# A helical minibinder on the tryptophan face of HdeB

A lone tryptophan stood out from a helix of the target, the acid stress chaperone HdeB from Hyphomicrobiales. Around it lay leucine, methionine and phenylalanine, with a glycine leaving a low spot among their side chains. An 86-residue minibinder was varied against this surface, each variant being built on and compared with the best design so far, the baseline. All structures and effects on binding came from computation, and none was measured.

Target sequence: MKKTLSVVLLAITCLSSLPVKAQQLDLSTVTCKDFVTSDKDTIGLIMMWLVGFYAAQDAKPIVDFDKMKENGGKLGEYCGKNPSHSLITAADDVLK

Starting binder: SEHMRELARTEKLFQRFVQTRGSDARLELLDSLESLIRSLGNERFLSMFLDFRAEVEAAGELNEEEIMFDLLFIAYMLGLIRRYLQ

A model of the two together, with the target as the first chain:
């Protein structure tokens, strides 16, 4: 089974289980606290959602993994300092 | 707005697929997502989604890695759509 390489690659290797059955994944209401306390699979889904949300409307669906990892680190740092902020507020500050 | 309600419905189906990982949940999600994308009238989103869906259908039965890839791509599309509706 093959997918477009630009989306798939490195997030898969970080994922092994999804114990998030008790929580509803509502990407539009994620707080910084939710982000930094999530397991790595959920963080990966959130990061991919953010990549899509901040993609240029004419962008190809090509994921720069090094940039995504860098942005995840910046976002994690911001969210550690501002746990009550919404993730979108954090992303607007860090990723724009 | 009508598109935002359709998006919310699709997001619920996404959560259900995340939780169950079942073929029926995936199909329901794919159908809902396709309907939403067609209603937006955005040819780029539709082309991108249909390429993805063709690969999903060609693969047949999925292992965990392939399911996770599907989840990641759909999360990406949901982000695109949410921004588009802003």
């Amino acid at each position: 089974m093959k997918k477009t390489l630009s989306v798939v690659l490195l997030a898969i290797t970080c994922l092994s289980s999804l114990p998030v059955k008790a929580q509803q994944l509502d990407l539009s209401t994620v707080t910084c606290k939710d982000f930094v306390t999530s397991d790595k699979d959920t963080i990966g889904l959130i990061m991919m959602w953010l990549v899509g949300f901040y993609a240029a409307q004419d962008a190809k669906p090509i994921v720069d993994f090094d940039k995504m990892k860098e942005n995840g680190g910046k976002l994690g740092e911001y969210c550690g300092k501002n746990p009550s902020h919404s993730l979108i507020t954090a992303a607007d500050d860090v990723l724009k | 707005s009508e598109h935002m309600r359709e998006l919310a419905r699709t997001e619920k189906l996404f959560q259900r697929f995340v939780q169950t990982r079942g073929s029926d949940a995936r199909l329901e999600l794919l159908d809902s997502l396709e309907s939403l994308i067609r209603s937006l009238g955005n040819e780029r989103f539709l082309s991108m989604f249909l390429d993805f869906r063709a690969e999903v259908e060609a693969a047949g039965e999925l292992n965990e890695e392939e399911i996770m890839f599907d989840l990641l791509f759909i999360a990406y599309m949901l982000g695109l759509i949410r921004r588009y509706l802003q």

In the starting model, binder helix 4 lay along this face, with Leu72 against target Leu45 and Met48, Tyr76 and Leu80 over target Gly52, and Arg82 against target Trp49 and Phe53. Binder helices 1 and 3 supplied the flanking contacts.

## Around target Trp49

The first variant, Leu7→Tyr + Phe69→Asp, had stronger predicted binding and became the baseline. Binder Leu7 had made no lasting contact, whereas the tyrosine, longer and tipped with a hydroxyl, hydrogen-bonded to target Trp49. Position 69 had no consistent partner before or after. The binder also shifted, taking its Arg83 away from the like charge of target Lys96. Both effects plausibly helped, though the two changes were not tested apart.

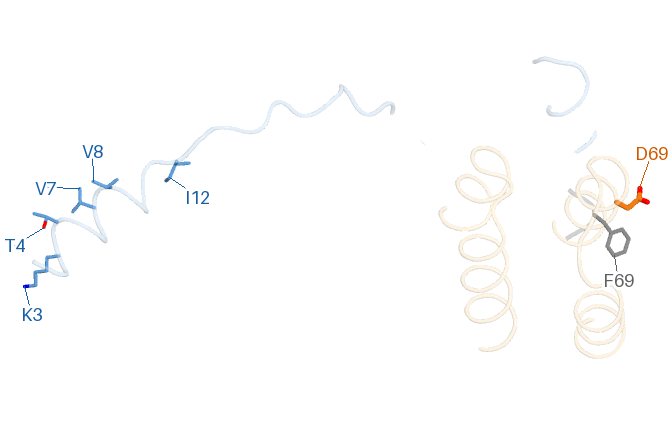
Phe69→Asp, with the old side chain in gray, the new one in orange and target residues, including Thr4, Val8 and Ile12, in blue. Only one of the repeated predictions is pictured each time, with dashes for its possible hydrogen bonds; some don't hold up in repeat predictions, and the text doesn't count them.

With Ser39→Arg + Phe73→Leu + Leu78→Phe, predicted binding was weaker. Leu73 reached target Val63, but Arg39 found no partner, and position 78 still only grazed target Trp49. Binder Phe14 and Val18 came off target Leu45, and Arg44 lost its hydrogen bond to the backbone of target Gln57. Those losses may have outweighed a new bond from Arg83 to the backbone of target Ala55.

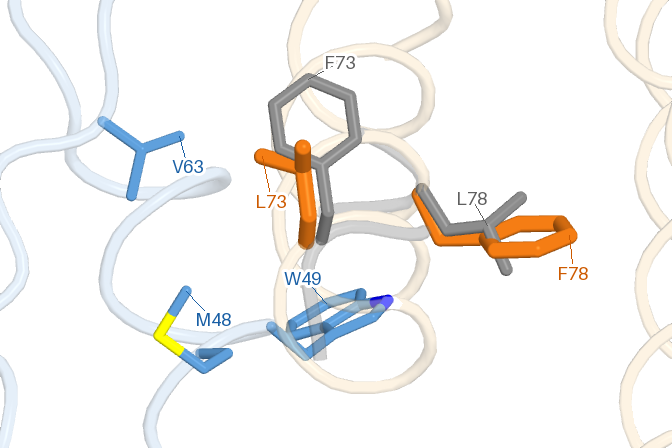
Phe73→Leu and Leu78→Phe near target Met48, Trp49 and Val63, with the old binder laid onto the new pose.

## Helix 4 across target Leu45 and Gly52

Tyr76→Leu + Leu78→Ile was expected to be a far weaker binder. It could not be placed reliably on the target, so there were no new contacts to read. In the baseline, Tyr76 had spanned target Met48, Val51, Gly52, Pro61 and Val63, while Leu78 was marginal. Losing the broad tyrosine side chain therefore seemed the likelier cause.

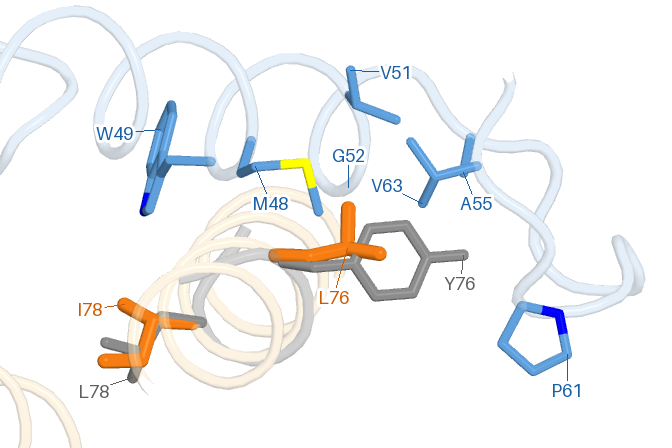
Tyr76→Leu and Leu78→Ile laid onto the earlier pose, beside target Met48, Trp49, Gly52 and Pro61.

Gly79→Val + Leu80→Ser + Arg82→Lys + Gln86→Val made predicted binding much weaker, again without a trustworthy pose. Gly79 had sat close to target Trp49, Gly52 and Phe53, where a branched valine might not fit. Serine removed much of the nonpolar surface that had covered target Gly52. Lysine kept the charge that had paired Arg82 with target Asp26, but lacked the flat guanidinium group that suits aromatic neighbours. Any of these could have contributed.

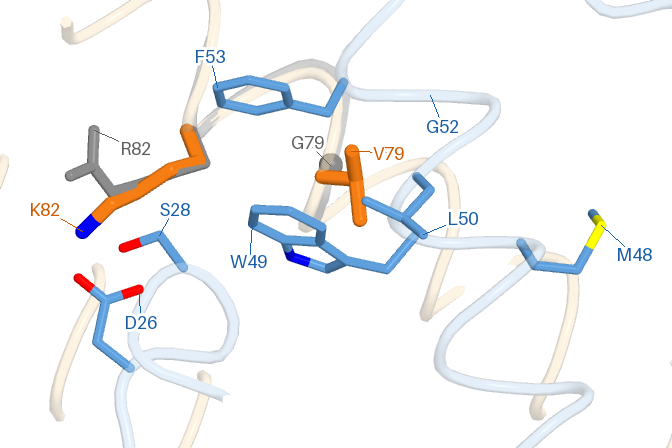
Gly79→Val and Arg82→Lys laid onto the earlier pose, with target Asp26, Trp49, Gly52 and Phe53.

For Met68→Trp + Tyr76→Phe + Leu78→Ile, predicted binding was far weaker. Trp68 met target Asp41 and Leu45 as the methionine had, and Phe76 kept the tyrosine's partners except target Pro61. Ile78 lost a faint contact with target Trp49. As the binder moved, its Arg44 let go of target Gln57, Asp58 and Ala59. The tyrosine hydroxyl may have helped position the binder beside that stretch, although the bulkier tryptophan could also have displaced it.

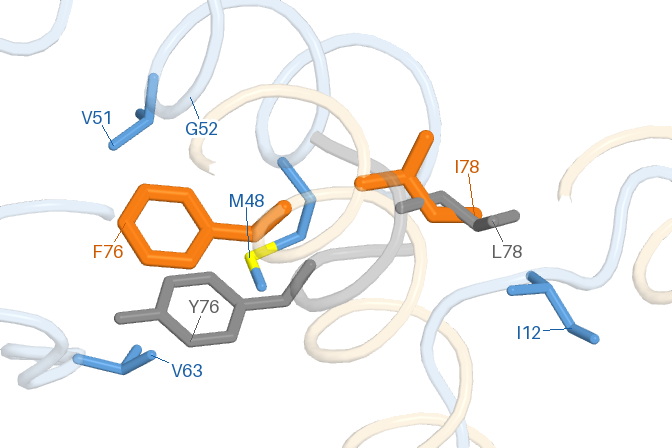
Tyr76→Phe and Leu78→Ile with target Met48, Val51, Gly52 and Val63, the old binder superimposed on the new pose.

Ala75→Leu + Tyr84→Phe gave much weaker predicted binding and no dependable model of the complex. Ala75 had rested directly on target Leu45, whereas Tyr84 had only brushed target Gln57. An alanine methyl lets helices approach closely, so replacing it may have upset a snug fit.

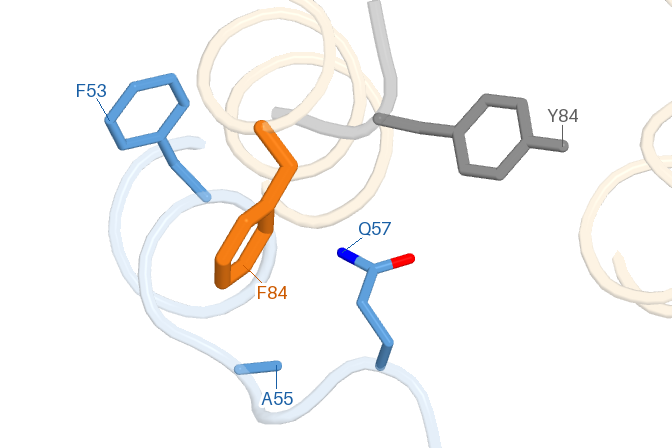
Tyr84→Phe laid onto the earlier pose, near target Phe53, Ala55 and Gln57.

The variant Arg21→Leu + Tyr76→Gln was expected to be a much weaker binder, and its placement was uncertain. Arg21 had scarcely reached target Asp41, so suspicion fell again on position 76. Glutamine can form hydrogen bonds, but it offers no ring to spread over a largely nonpolar hollow.

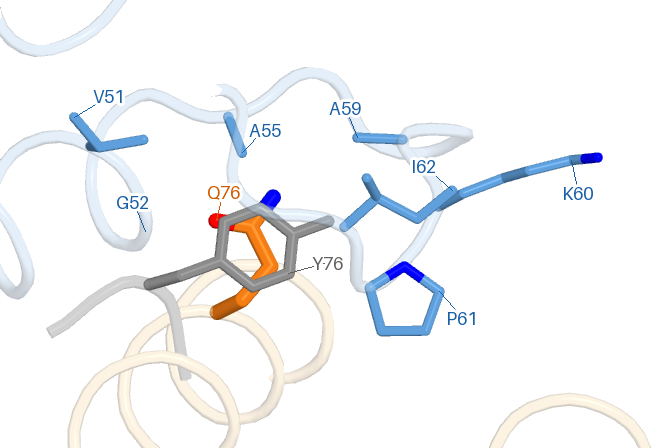
Tyr76→Gln with target Val51, Gly52, Ala55, Pro61 and Ile62.

After Lys12→Glu + Leu72→Asp + Leu80→His, predicted binding was far weaker, and no convincing pose emerged. Lys12 had been peripheral, but Leu72 had lain against target Leu45 and Met48, and Leu80 against target Gly52. Burying a carboxylate among hydrophobic side chains is costly, and a polar histidine probably added to the mismatch.

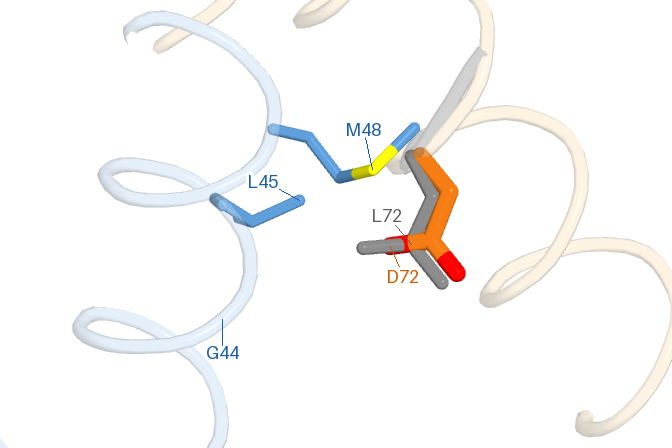
Leu72→Asp laid onto the earlier pose, facing target Gly44, Leu45 and Met48.

## The margins at target Phe53 and Phe65

Glu66→Ile + Leu71→Met + Leu78→Phe + Arg83→Gly led to stronger predicted binding, and all four changes were carried forward. Their own contacts did not explain this: Ile66 had no regular partner, positions 71 and 78 stayed marginal, and Gly83 gave up most of the arginine's contact with target Phe53. The binder resettled, however, bringing Asp69 against target Phe65 and letting Glu11 hydrogen-bond to the backbone of target Ala11, while binder Phe14 and Arg44 lost contacts. The benefit may have come through this repositioning.

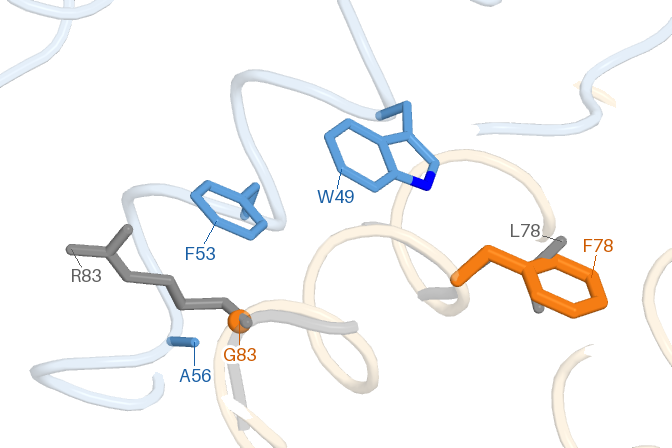
Arg83→Gly and Leu78→Phe beside target Trp49, Phe53 and Ala56, with the old binder laid onto the new pose.

Glu11→Phe + Arg21→Val + Leu72→Ile + Phe73→Met left predicted binding much weaker. Phe11 found a hydrophobic cluster of target Leu27, Leu45, Ile46 and Trp49, while Val21 and Met73 had no stable partners. Ile72 kept target Gly44 and Met48 but lost Leu45 and Phe65, and binder Asp69 also left that phenylalanine. Isoleucine branches nearer the backbone than leucine and may have fitted this patch poorly. The new packing on the flank evidently did not compensate.

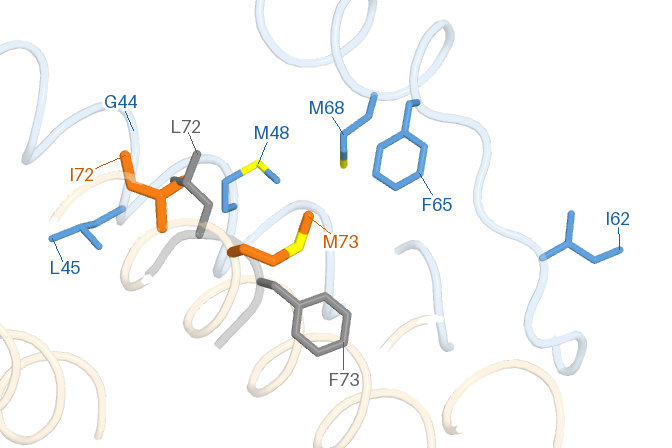
Leu72→Ile and Phe73→Met with target Leu45, Met48, Phe65 and Met68.

The pair Phe45→Val + Phe73→Leu was expected to give a stronger binder, which became the baseline. Neither phenylalanine had engaged the target consistently. Now Val45 touched target Pro61, Leu73 nestled against target Phe65 and Met68, and Tyr84 gained target Ala56, although Glu11 left target Ala11. The smaller hydrophobic side chains apparently fitted better here. Leu73 had earlier appeared in a losing combination, so its value may have depended on its surroundings.

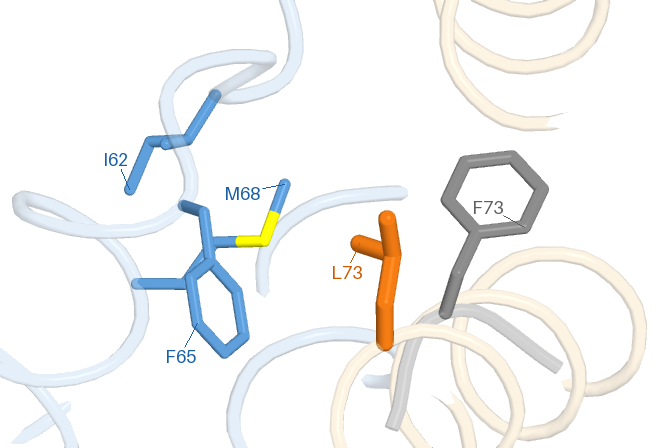
Phe73→Leu beside target Ile62, Phe65 and Met68.

With Asp69→His + Ala75→Phe, predicted binding became far weaker. His69 lost the contact with target Phe65, while Phe75 reached beyond target Leu45 to Leu25 and Trp49. In the shifted pose, binder helix 1 engaged target Leu25 and Tyr7 lost its hydrogen bond to target Trp49. Helix 3 also lost contacts with target Pro61 and Val63. The larger residue at 75 touched more of the target, but perhaps disturbed how the helices sat.

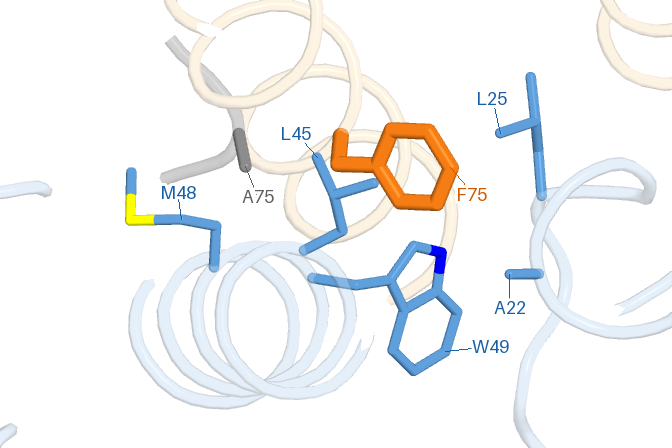
Ala75→Phe among target Leu25, Leu45, Met48 and Trp49.

Glu11→Leu + Leu72→Val likewise produced much weaker predicted binding. Leu11 lost the glutamate's contact with target Leu9. Val72 retained only target Met48, where leucine had also reached Gly44, Leu45 and Phe65, and binder Met68 slipped off target Leu45. This fitted a need for leucine's shape and reach at 72, with the caveat that both the valine and isoleucine variants also changed position 11.

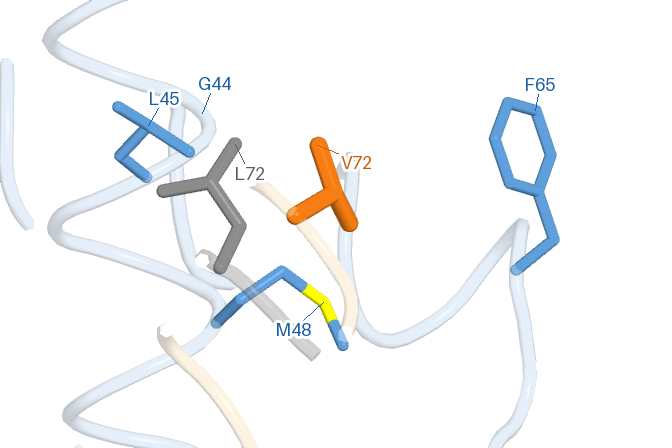
Leu72→Val opposite target Gly44, Leu45, Met48 and Phe65.

## The supporting helices and the target's N-terminal segment

For Leu29→Phe + Phe52→Val + Asn63→Ser, predicted binding was stronger, and the three changes entered the baseline. None of these binder positions held a contact with the target before or after. The pose nevertheless shifted, and Tyr76 gained packing against target Ile62. Altered packing within the binder might have presented helix 4 more favorably, but the contacts gave no direct explanation.

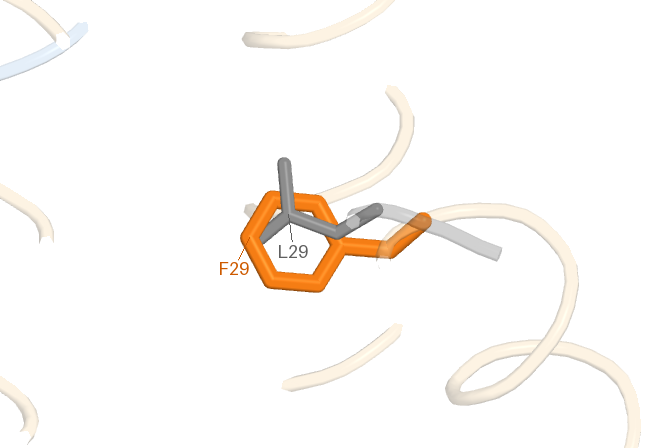
Leu29→Phe in the binder, with no target residue near enough to be drawn.

Ala8→Val + Glu11→Ile + Val18→Asp + Leu73→Phe was expected to be a weaker binder. The new Val8 had no partner, and position 11 moved from target Val8 to Leu9. Asp18 gave up the valine's hydrophobic contact with target Leu5. The restored Phe73 kept target Met68 but lost Phe65, and Tyr76 came away from target Ile62. This was consistent with a preference for leucine at 73, though the charge at 18 could equally have mattered.

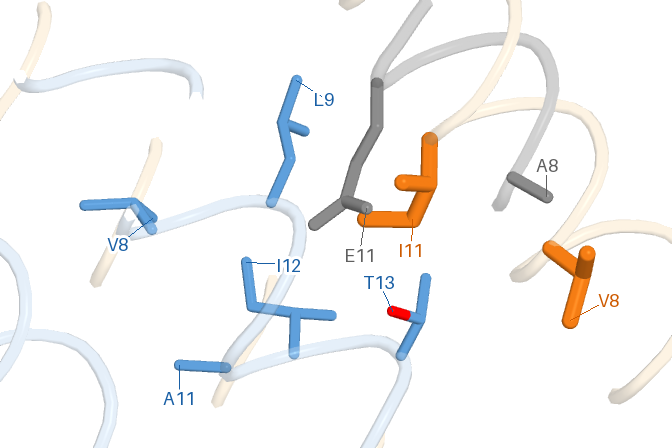
Glu11→Ile and Ala8→Val near target Val8, Leu9 and Ile12.

Lys12→Phe + Leu80→Phe + Tyr84→Phe resulted in far weaker predicted binding. Phe12 picked up target Val20, Phe80 exchanged target Pro61 for Ile62, and Phe84 only skimmed target Ala56. Helix 1 gained further contacts, but binder Arg44, Met48 and Asp69 lost target Val63, Met68 and Phe65, respectively. A ring at 80 may have been too bulky for the shallow surface there, or the new helix 1 contacts may have drawn the binder aside.

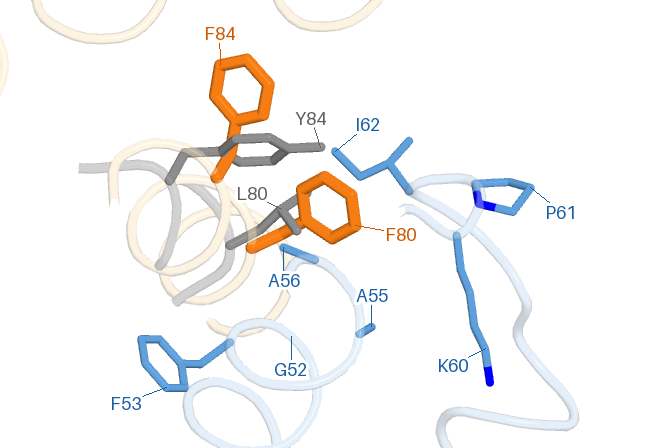
Leu80→Phe and Tyr84→Phe with target Gly52, Ala55, Ala56, Pro61 and Ile62.

With Phe14→Ile + Arg21→Trp + Tyr84→Met, the design was expected to be a weaker binder. Trp21 made a new contact with target Leu5, but Ile14 lost the ring's packing on target Val8 and hardly met Leu9. Met84 kept only a glancing contact with target Ala56. One aromatic contact gained in a loop seemingly did not repay two loosened on the helices.

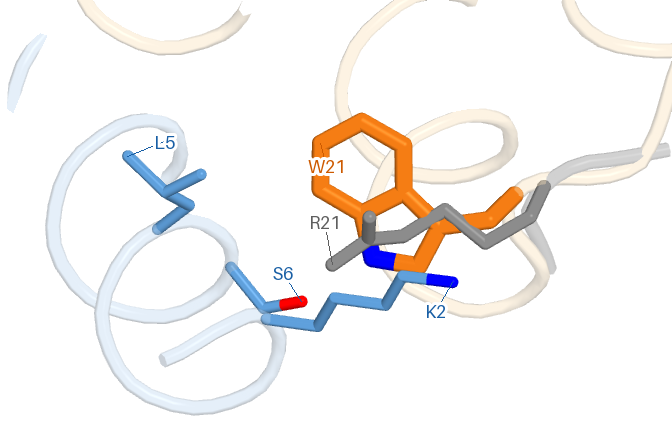
Arg21→Trp near target Lys2, Leu5 and Ser6, with the old binder laid onto the new pose.

Lys12→Arg + Glu64→Leu + Asp69→Lys + Ala75→Ser made predicted binding much weaker. Arg12 had no partner, Leu64 reached target Val20, and Ser75 stayed on target Leu45, adding a hydrogen bond to its backbone. Lys69, however, lost target Phe65. As the pose changed, binder Met48 and Leu73 parted from target Met68, and the binder's own Met68 left target Asp41. A hydroxyl must shed water to enter an interface, so the new bond may have been worth little against these losses.

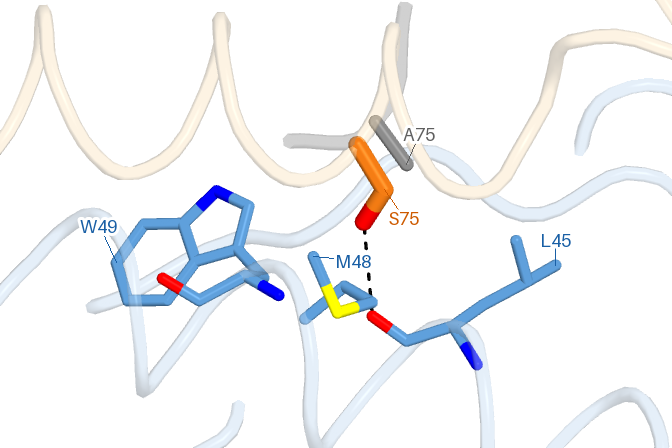
Ala75→Ser beside target Leu45, Met48 and Trp49, with the old binder laid onto the new pose.

## The interface as a whole

The best design combined Leu7→Tyr + Leu29→Phe + Phe45→Val + Phe52→Val + Asn63→Ser + Glu66→Ile + Phe69→Asp + Leu71→Met + Phe73→Leu + Leu78→Phe + Arg83→Gly. Its predicted binding was far stronger than that of the starting design, and its interface was modelled with confidence.

Final binder: SEHMREYARTEKLFQRFVQTRGSDARLEFLDSLESLIRSLGNERVLSMFLDVRAEVEAAGELSEEIIMDDMLLIAYMFGLIRGYLQ

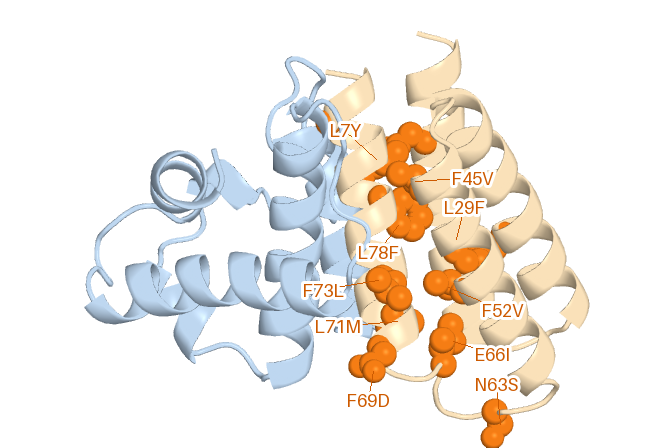
The final complex, with the target in pale blue, the binder in pale orange and side chains that differ from the start as orange spheres.

The predictions favored a closely fitted, mostly hydrophobic helix 4. At its centre, Leu72 bridged target Gly44, Leu45, Met48 and Phe65, while Tyr76 covered the hollow around target Gly52 and hydrogen-bonded to the backbone of target Ile62. Small residues suited the closest approaches: Ala75 sat on target Leu45, and Gly79 made a backbone hydrogen bond with target Phe53. Leu80 covered target Gly52, Ala55, Ala56 and Pro61, and Arg82 lay against target Trp49 and Phe53.

On the flanks, the favored designs had Tyr7 hydrogen-bonded to target Trp49, Asp69 and Leu73 against target Phe65, and Tyr84 on target Ala56. Hydrophobic Phe14 and Val18 met the target's N-terminal helix, although contacts there varied considerably between models.

The predictions argued against charged or β-branched residues at 72, the loss of either ring or hydroxyl at 76, larger residues at 75 and 79, and polar or aromatic replacements at 80. Because changes always came in groups, each of these preferences remained an inference. Extra contacts at the periphery did not rescue variants that altered this core, and every gain in predicted binding came with it left intact.